Side-chain replacements in a nanobody directed at an XRE-family helix-turn-helix domain

The target was the XRE-family helix-turn-helix domain of a DNA-binding transcriptional regulator from Flavobacteriaceae.

Target sequence: MFFVDFCSMSRTRKNPIPEIVVLFGKRIKELRLERKMSQMDVGAALGIDRENIRKYEKGLQEPKLSTIIKFAELFEVDFEKLVSNS

Starting nanobody, numbered sequentially rather than by an antibody scheme: QVQLAESGGGLVQAGGSLRLSCAASGRDFDDVSMGWFRQAPGKERDFVAGILIRFGGTYYADSVKGRFTITRDNYKNTLYLQMDSLKPEDTAVYYCKGRVGDRYTGEKYTVWGQGTLVTVSS

A model of the two together, with the target as the first chain:
């Protein structure tokens, strides 16, 4: 089952998911839960499919700048709260 | 400075309807999200409904989903809350809330209206 293609692994390694994308997902999840909103509620408010909300929260998809702004407006937080390293 | 003024409250029978209005006035602000909150006697102020002005998305507390509808007339700069199928537990002072940004500093701040009383009799 486990076939490892050395050439594929060494030359085509995907870029690791940036830590800031993972932190963003964690922050929007925390903010959503503080406001007692479901992922569906956030999706409806932002015009974003619930599955994409799930992906953002898990750090599986990097948000566009416009998406980050939507979250900041919904949760009433400064943009930097969502994108800072700490 | 932004100011908010609510109107449309009153006494209504259970099962009835009311429409609240919130007129916003002022200059030099950007990116307003707005919402309705309510405070029953002896209770904390609770979220009812919100709207994102730029994107138009709406969201509601579970207790009012399907009965209340938040809308905004950007032309009149007025926020509305249509309240249908009212229940005695909807009795509260309803407050309009705005989240605005100072156009010059970019600082965000919250503005509240004075409130309008809604009484739902059984």

All structures and effects of sequence changes described here were predicted by computation, not measured.

The first variant changed threonine 58 to phenylalanine in CDR2, and it came out behind the starting design in the prediction. Both side chains only grazed the target's Ala44 and Ala45, so the aromatic ring found no new surface to cover. Meanwhile the neighboring binder residue, Tyr59, lost its contact with target Met37, which may account for the decline.

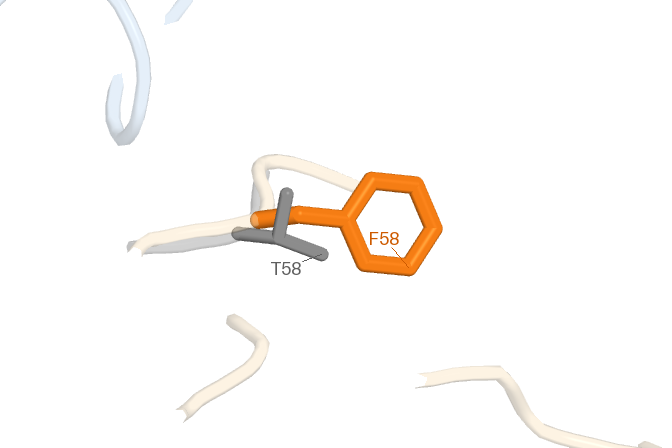
Threonine 58 to phenylalanine, with no target residue near enough to draw; close-ups show the old side chain in gray, the new one in orange and target residues in blue. In every panel, a dashed line is a polar contact in that particular model; the description keeps to bonds found in a majority of the models.

Replacing serine 33 with glycine in CDR1, together with glycine 57 with phenylalanine in CDR2, was predicted to be severely damaging. Ser33 had lain at the fringe of target Glu73 and Glu76, and Gly57 had brushed Ala44 and Ala45. The variant could not be placed reliably on the target. A bulky ring may have crowded the helix bearing those alanines, but the two replacements could not be judged separately.

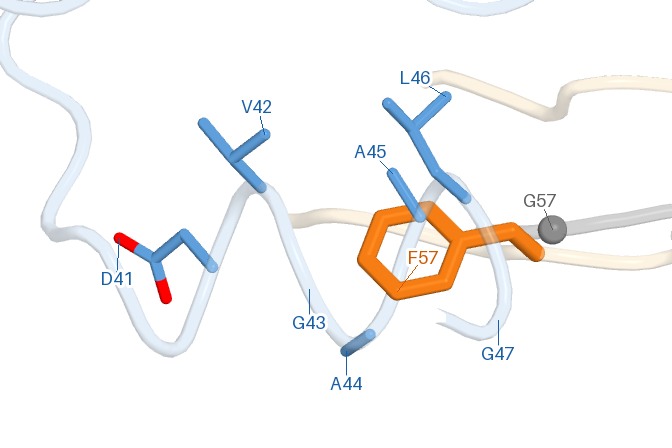
Glycine 57 to phenylalanine, with the variant laid onto the earlier design's pose beside target Asp41 through Gly47.

With glycine 57 changed to glutamine alone, predicted affinity decreased. The new side chain rested against target Leu46, and the binder's Phe55 reached Ser66. However, binder Tyr59 parted from Met37, and framework Lys65 lost its salt bridge to target Asp41. Making room for a side chain here appeared to shift the nanobody at the expense of existing contacts.

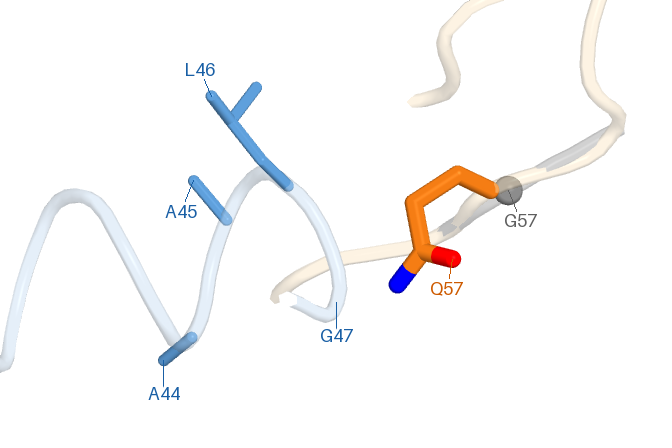
Glycine 57 to glutamine near target Ala44, Ala45, Leu46 and Gly47, with the old binder laid onto the new pose.

Changing aspartate 31 to asparagine in CDR1 left predicted affinity essentially unchanged. Neither residue touched the target consistently, so the negative charge probably mattered little at this position. The starting design remained the current lead.

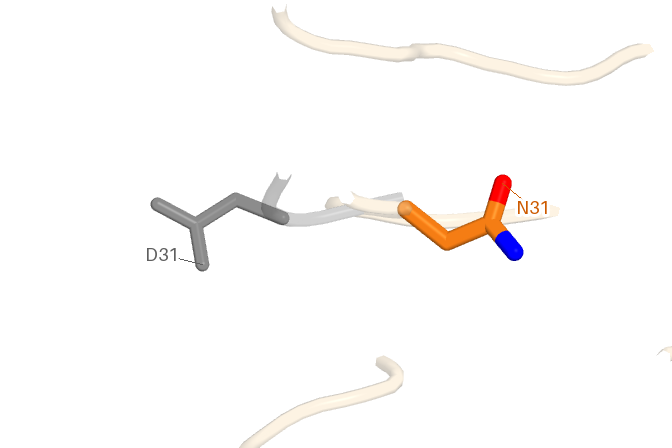
Aspartate 31 to asparagine, with the old binder laid onto the new pose and no target residue close enough to draw.

A variant combining arginine 54 to histidine with tyrosine 59 to glutamate, both in CDR2, fell far behind in the prediction. Arg54 had formed a salt bridge with target Glu73, while Tyr59 had covered Met37, Ala45 and Leu74. No dependable binding arrangement emerged for the variant. Histidine is shorter than arginine and mostly uncharged, and glutamate suits a nonpolar patch poorly, so either replacement could have been responsible.

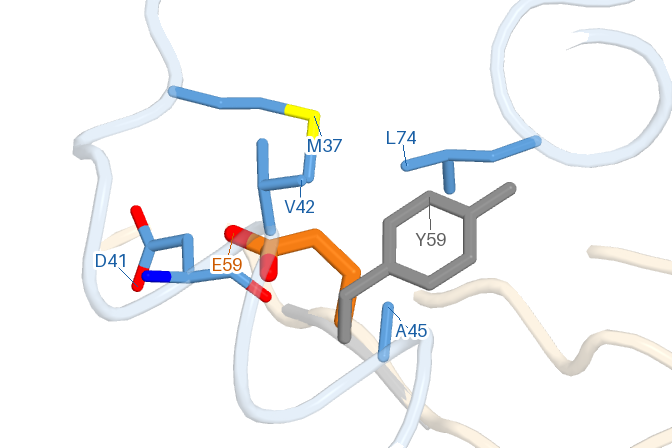
Tyrosine 59 to glutamate, with the variant laid onto the earlier design's pose near target Met37, Asp41, Val42, Ala45 and Leu74.

Predicted affinity also dropped sharply when serine 33 to glycine was paired with threonine 58 to aspartate. Both original residues had only marginal contacts, and the variant's position on the target was uncertain, so the contacts offered no clear explanation. Both variants containing Gly33 had fared badly, but each carried a second replacement.

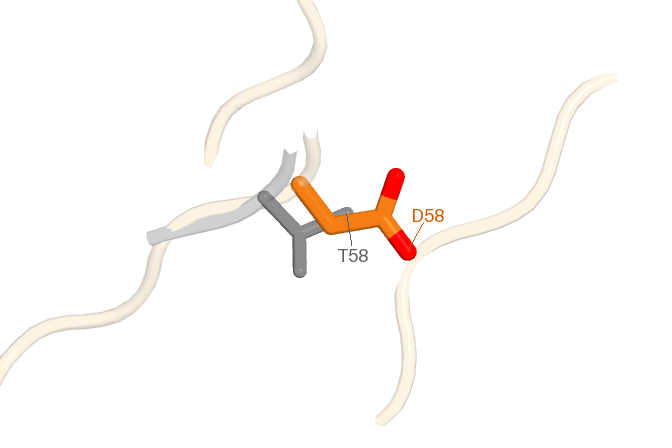
Threonine 58 to aspartate, with no target residue within drawing distance.

Replacing phenylalanine 55 with histidine in CDR2 was predicted to be damaging. The phenyl ring had lain against target Lys70 and Glu73, whereas histidine kept Lys70 and exchanged Glu73 for Leu46. Lysine and glutamate have nonpolar stems beneath their charged tips, and a smaller, more polar ring presumably covered these less effectively.

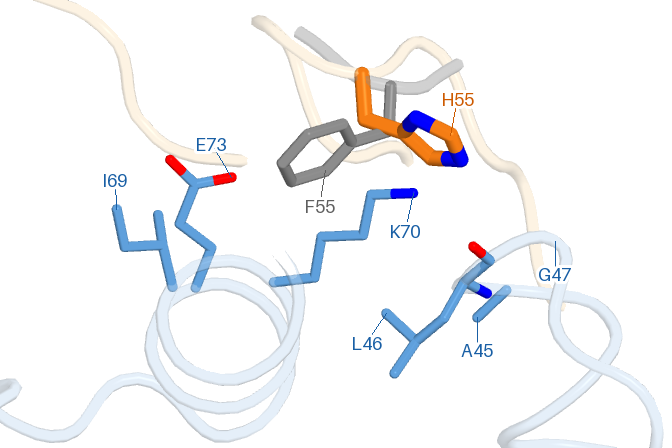
Phenylalanine 55 to histidine among target Ala45, Leu46, Gly47, Ile69, Lys70 and Glu73.

Tyrosine 59 to leucine, combined with lysine 108 to arginine in CDR3, came out behind in the prediction. Leucine retained target Met37 but no longer reached Ala45 or Leu74, and neither residue at binder position 108 made a lasting contact. Although the replacements were not separated, the lost coverage suggested that this patch needed the reach and breadth of a ring as well as nonpolar character.

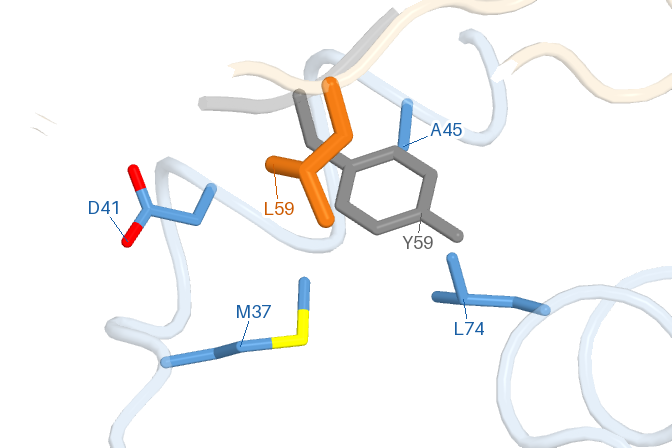
Tyrosine 59 to leucine beside target Met37, Asp41, Ala45 and Leu74.

When valine 32 in CDR1 was changed to isoleucine, predicted affinity increased. Valine had made no consistent contact, but isoleucine, longer by one carbon, lay against target Glu73. The extension probably filled a small gap while preserving the branched, hydrophobic character of the position. This variant became the current lead.

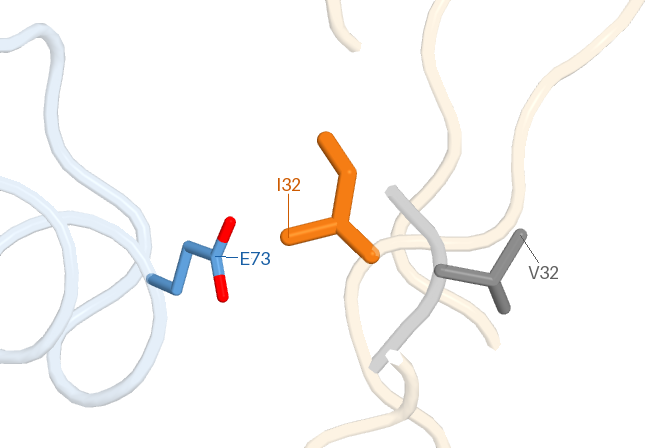
Valine 32 to isoleucine next to target Glu73.

On the Ile32 background, glycine 57 to asparagine with lysine 108 to alanine was predicted to be highly damaging. In the current lead, Gly57 only skimmed target Ala45, and Lys108 was just within reach of Asp78. The variant had no well-defined placement. Crowding at position 57 was a plausible cause, though the loss of a weak attraction to Asp78 could not be excluded.

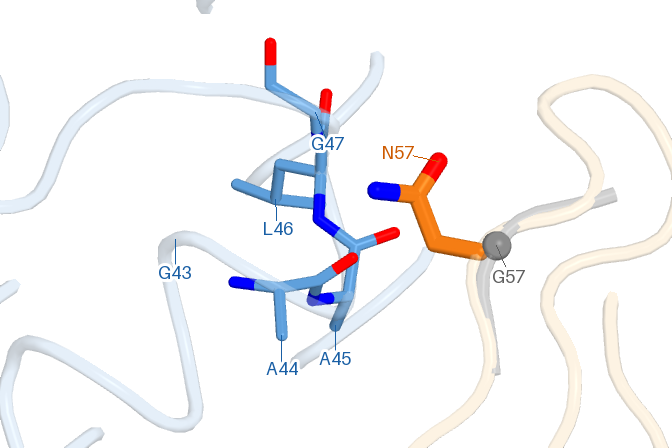
Glycine 57 to asparagine, with the variant laid onto the earlier design's pose near target Gly43 through Gly47.

The variant carrying arginine 54 to lysine and glycine 57 to valine came out far behind the current lead in the prediction. Its pose was too uncertain to show whether lysine preserved the salt bridge to target Glu73. Lysine keeps the charge but lacks arginine's broad hydrogen-bonding head, while valine branches close to the backbone, where glycine had approached target Ala45. Neither effect was isolated.

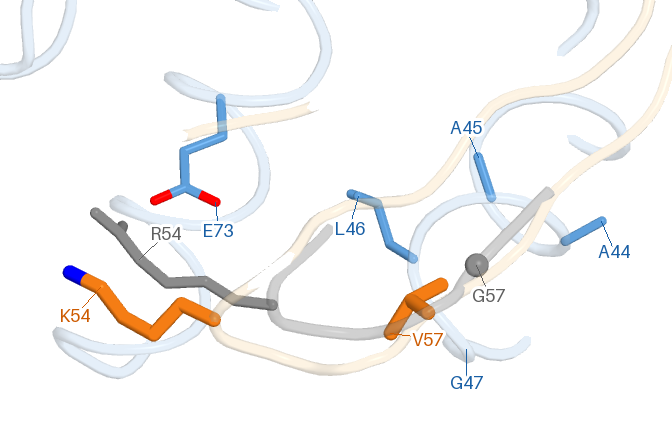
Glycine 57 to valine and arginine 54 to lysine, with target Ala44, Ala45, Leu46, Gly47 and Glu73.

Leucine 52 to tyrosine in CDR2 was predicted to be tolerated, with no real change in affinity. Leucine had rested on target Leu74. Tyrosine instead spread over Ala45, Leu46, Lys70 and Glu73 and hydrogen-bonded to Glu73, but the binder's Phe55 lost its contact with Lys70. The new ring seemed to gain surface partly at its neighbor's expense, and the replacement was not carried forward.

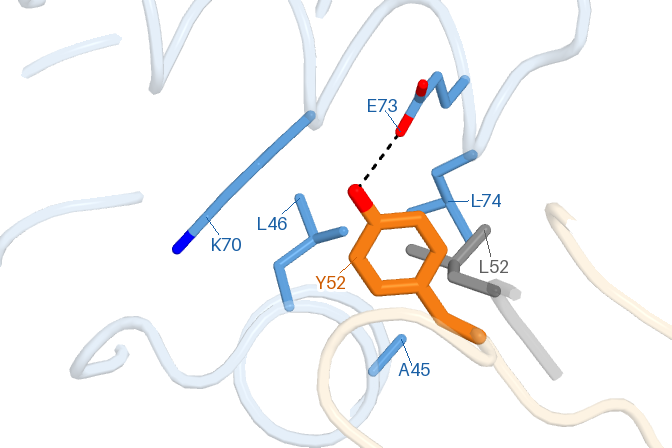
Leucine 52 to tyrosine among target Ala45, Leu46, Lys70, Glu73 and Leu74.

Changing phenylalanine 55 to tryptophan was predicted to be advantageous. Tryptophan kept the contact with target Lys70 and added a hydrogen bond to Glu73. An indole offers both a broad nonpolar face and an NH donor. Since histidine can also donate a hydrogen bond but had come out behind, the size of the ring probably mattered too. The variant with Ile32 and Trp55 became the current lead.

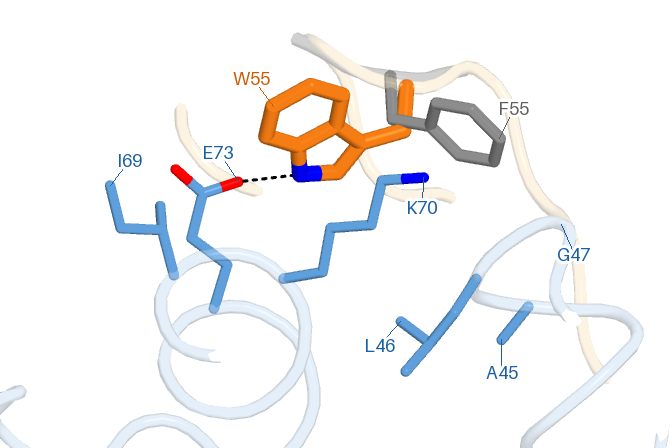
Phenylalanine 55 to tryptophan beside target Ala45, Leu46, Gly47, Ile69, Lys70 and Glu73.

Serine 33 to lysine in CDR1, together with lysine 97 to arginine in CDR3, came out ahead in the prediction. Serine had scarcely reached target Glu73 and Glu76, whereas Lys33 lay along Glu76, formed a salt bridge with it and hydrogen-bonded to the backbone of Leu74. Arg97 preserved the bridge that Lys97 had made to Glu76, and binder Arg99 now formed one as well. Positive charge appeared to suit this acidic loop just beyond the helix end, although the gain could be credited only to the pair. Both replacements joined the current lead.

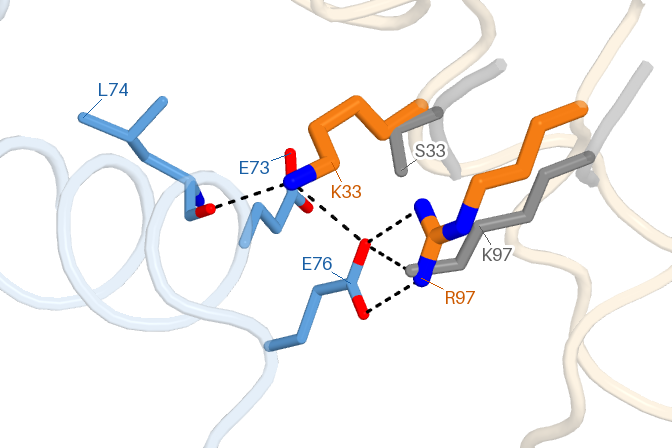
Serine 33 to lysine and lysine 97 to arginine, with target Glu73, Leu74 and Glu76.

Predicted affinity decreased greatly when glycine 57 was changed to aspartate. Glycine had again been in light contact with target Ala44 and Ala45, and the variant yielded no trustworthy pose. A carboxylate would sit poorly against a helix end rich in backbone carbonyls, but uncharged replacements had also fared badly, making lack of room the more general inference.

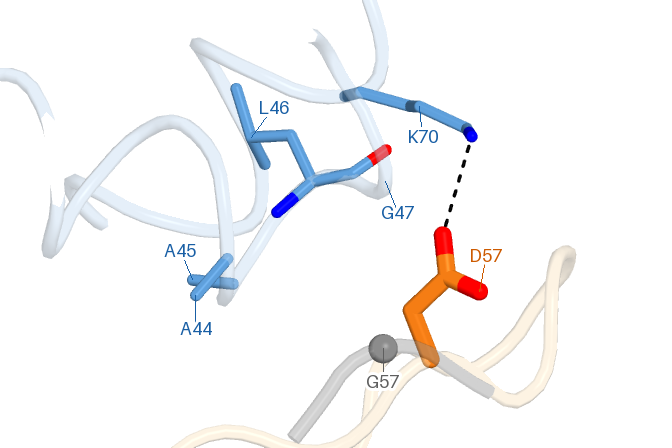
Glycine 57 to aspartate near target Ala44, Ala45, Leu46, Gly47 and Lys70.

Replacing arginine 99 with aspartate in CDR3 was predicted to be strongly damaging. Arginine had both lain against target Glu76 and formed a salt bridge with it. Aspartate lost these interactions and brought its own negative charge close to the glutamate, presumably turning attraction into repulsion.

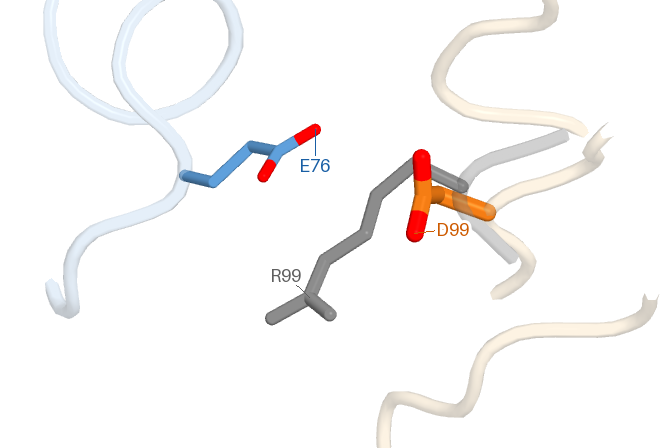
Arginine 99 to aspartate beside target Glu76.

With leucine 52 changed to serine, the nanobody fell far behind in the prediction. In the current lead, leucine contacted both Glu73 and Leu74 of the target, and with serine no convincing complex was obtained. Given that tyrosine had been tolerated, the position seemed to need a sizeable, largely nonpolar side chain, and serine probably left a hollow.

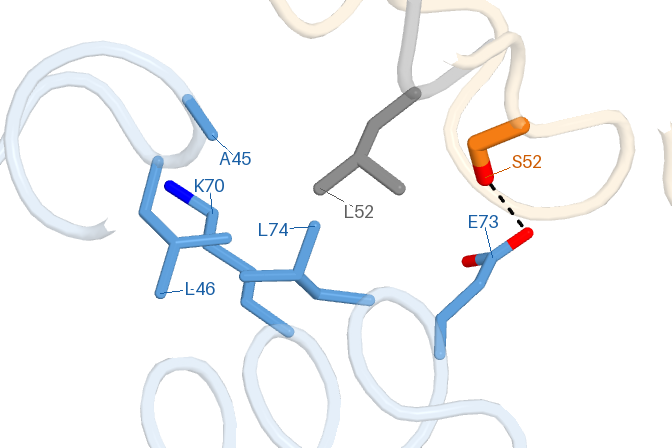
Leucine 52 to serine among target Ala45, Leu46, Lys70, Glu73 and Leu74.

Combining leucine 52 to tyrosine with tyrosine 59 to arginine caused a large decrease in predicted affinity. Tyr52 touched target Ala45 and Leu74 but gave up leucine's contact with Glu73, and Arg59 kept only Met37 of the nonpolar patch. Binder Lys33 gained a hydrogen bond to the Glu73 backbone, but Trp55 lost its bond to that residue and Arg99 disengaged from Glu76. The earlier tolerance of Tyr52 pointed toward Arg59 as the cause, although that result came from a different background.

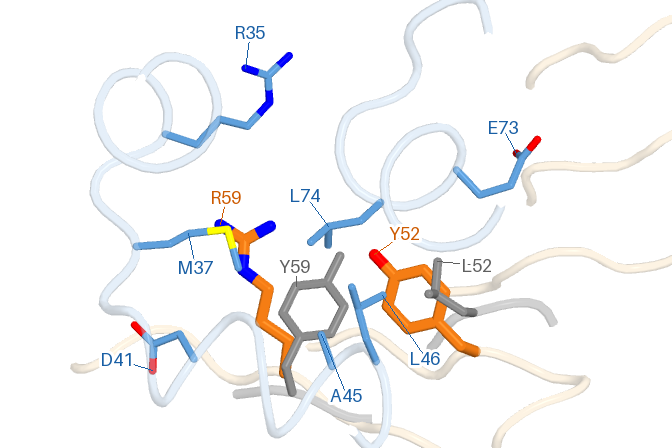
Leucine 52 to tyrosine and tyrosine 59 to arginine, with target Arg35, Met37, Asp41, Ala45, Leu46, Glu73 and Leu74.

Glycine 57 to asparagine, this time alone, was predicted to be very damaging. Asparagine hydrogen-bonded to the backbone of target Ala45 and Leu46, while binder Lys33 and the backbone of Ile53 made new contacts with Glu73. In exchange, binder Ile32 left Glu73, Lys33 lost its bond to the Leu74 backbone, and Tyr59 left Met37. As with glutamine, fitting in a side chain apparently displaced more valuable contacts elsewhere.

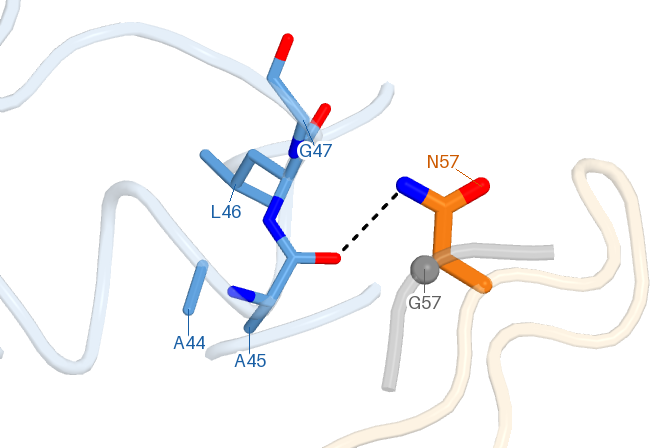
Glycine 57 to asparagine beside target Ala44, Ala45, Leu46 and Gly47.

The best design overall therefore carried valine 32 to isoleucine, serine 33 to lysine, phenylalanine 55 to tryptophan and lysine 97 to arginine. It came out far ahead of the starting nanobody in the prediction, and its interface was modelled with confidence.

Final sequence: QVQLAESGGGLVQAGGSLRLSCAASGRDFDDIKMGWFRQAPGKERDFVAGILIRWGGTYYADSVKGRFTITRDNYKNTLYLQMDSLKPEDTAVYYCRGRVGDRYTGEKYTVWGQGTLVTVSS

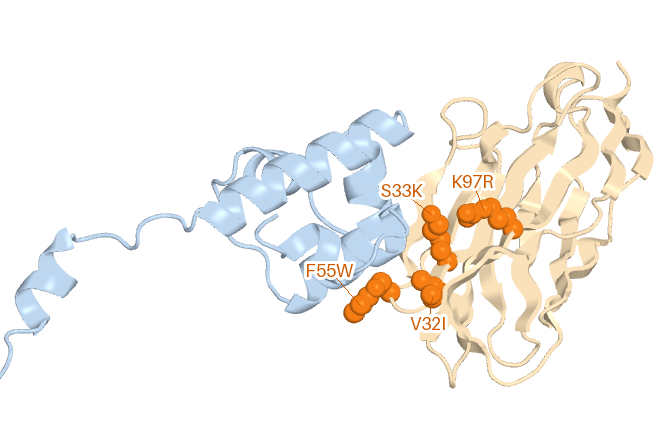
The whole final complex, with the target in pale blue, the binder in pale orange and the side chains that differ from the start as orange spheres.

The predictions favored a binder that combined close nonpolar coverage of the target's helices with positive charge at its acidic residues. Target Glu76 was best met by long basic side chains, supplied by Lys33, Arg97 and Arg99. Target Glu73 took a salt bridge from Arg54, a hydrogen bond from Trp55 and nonpolar contact from Ile32 and Leu52. Binder position 55 favored a large aromatic ring, which in the final design covered target Ile69 and Lys70. Position 52 needed bulk near target Leu74, and Tyr59 spanned Met37, Ala45 and Leu74 as none of its replacements was seen to do, though these were tested only in pairs. Framework Lys65 paired with target Asp41, while binder Asp62 remained close to that like charge; neither framework position was varied.

The predictions disfavored negative charge facing target Glu76, a small polar residue at binder position 52, a smaller ring at 55 and an aromatic residue at 58. They most consistently favored keeping glycine at binder position 57, opposite target Ala44 and Ala45, where every variant with a side chain came out behind, even when it made new hydrogen bonds.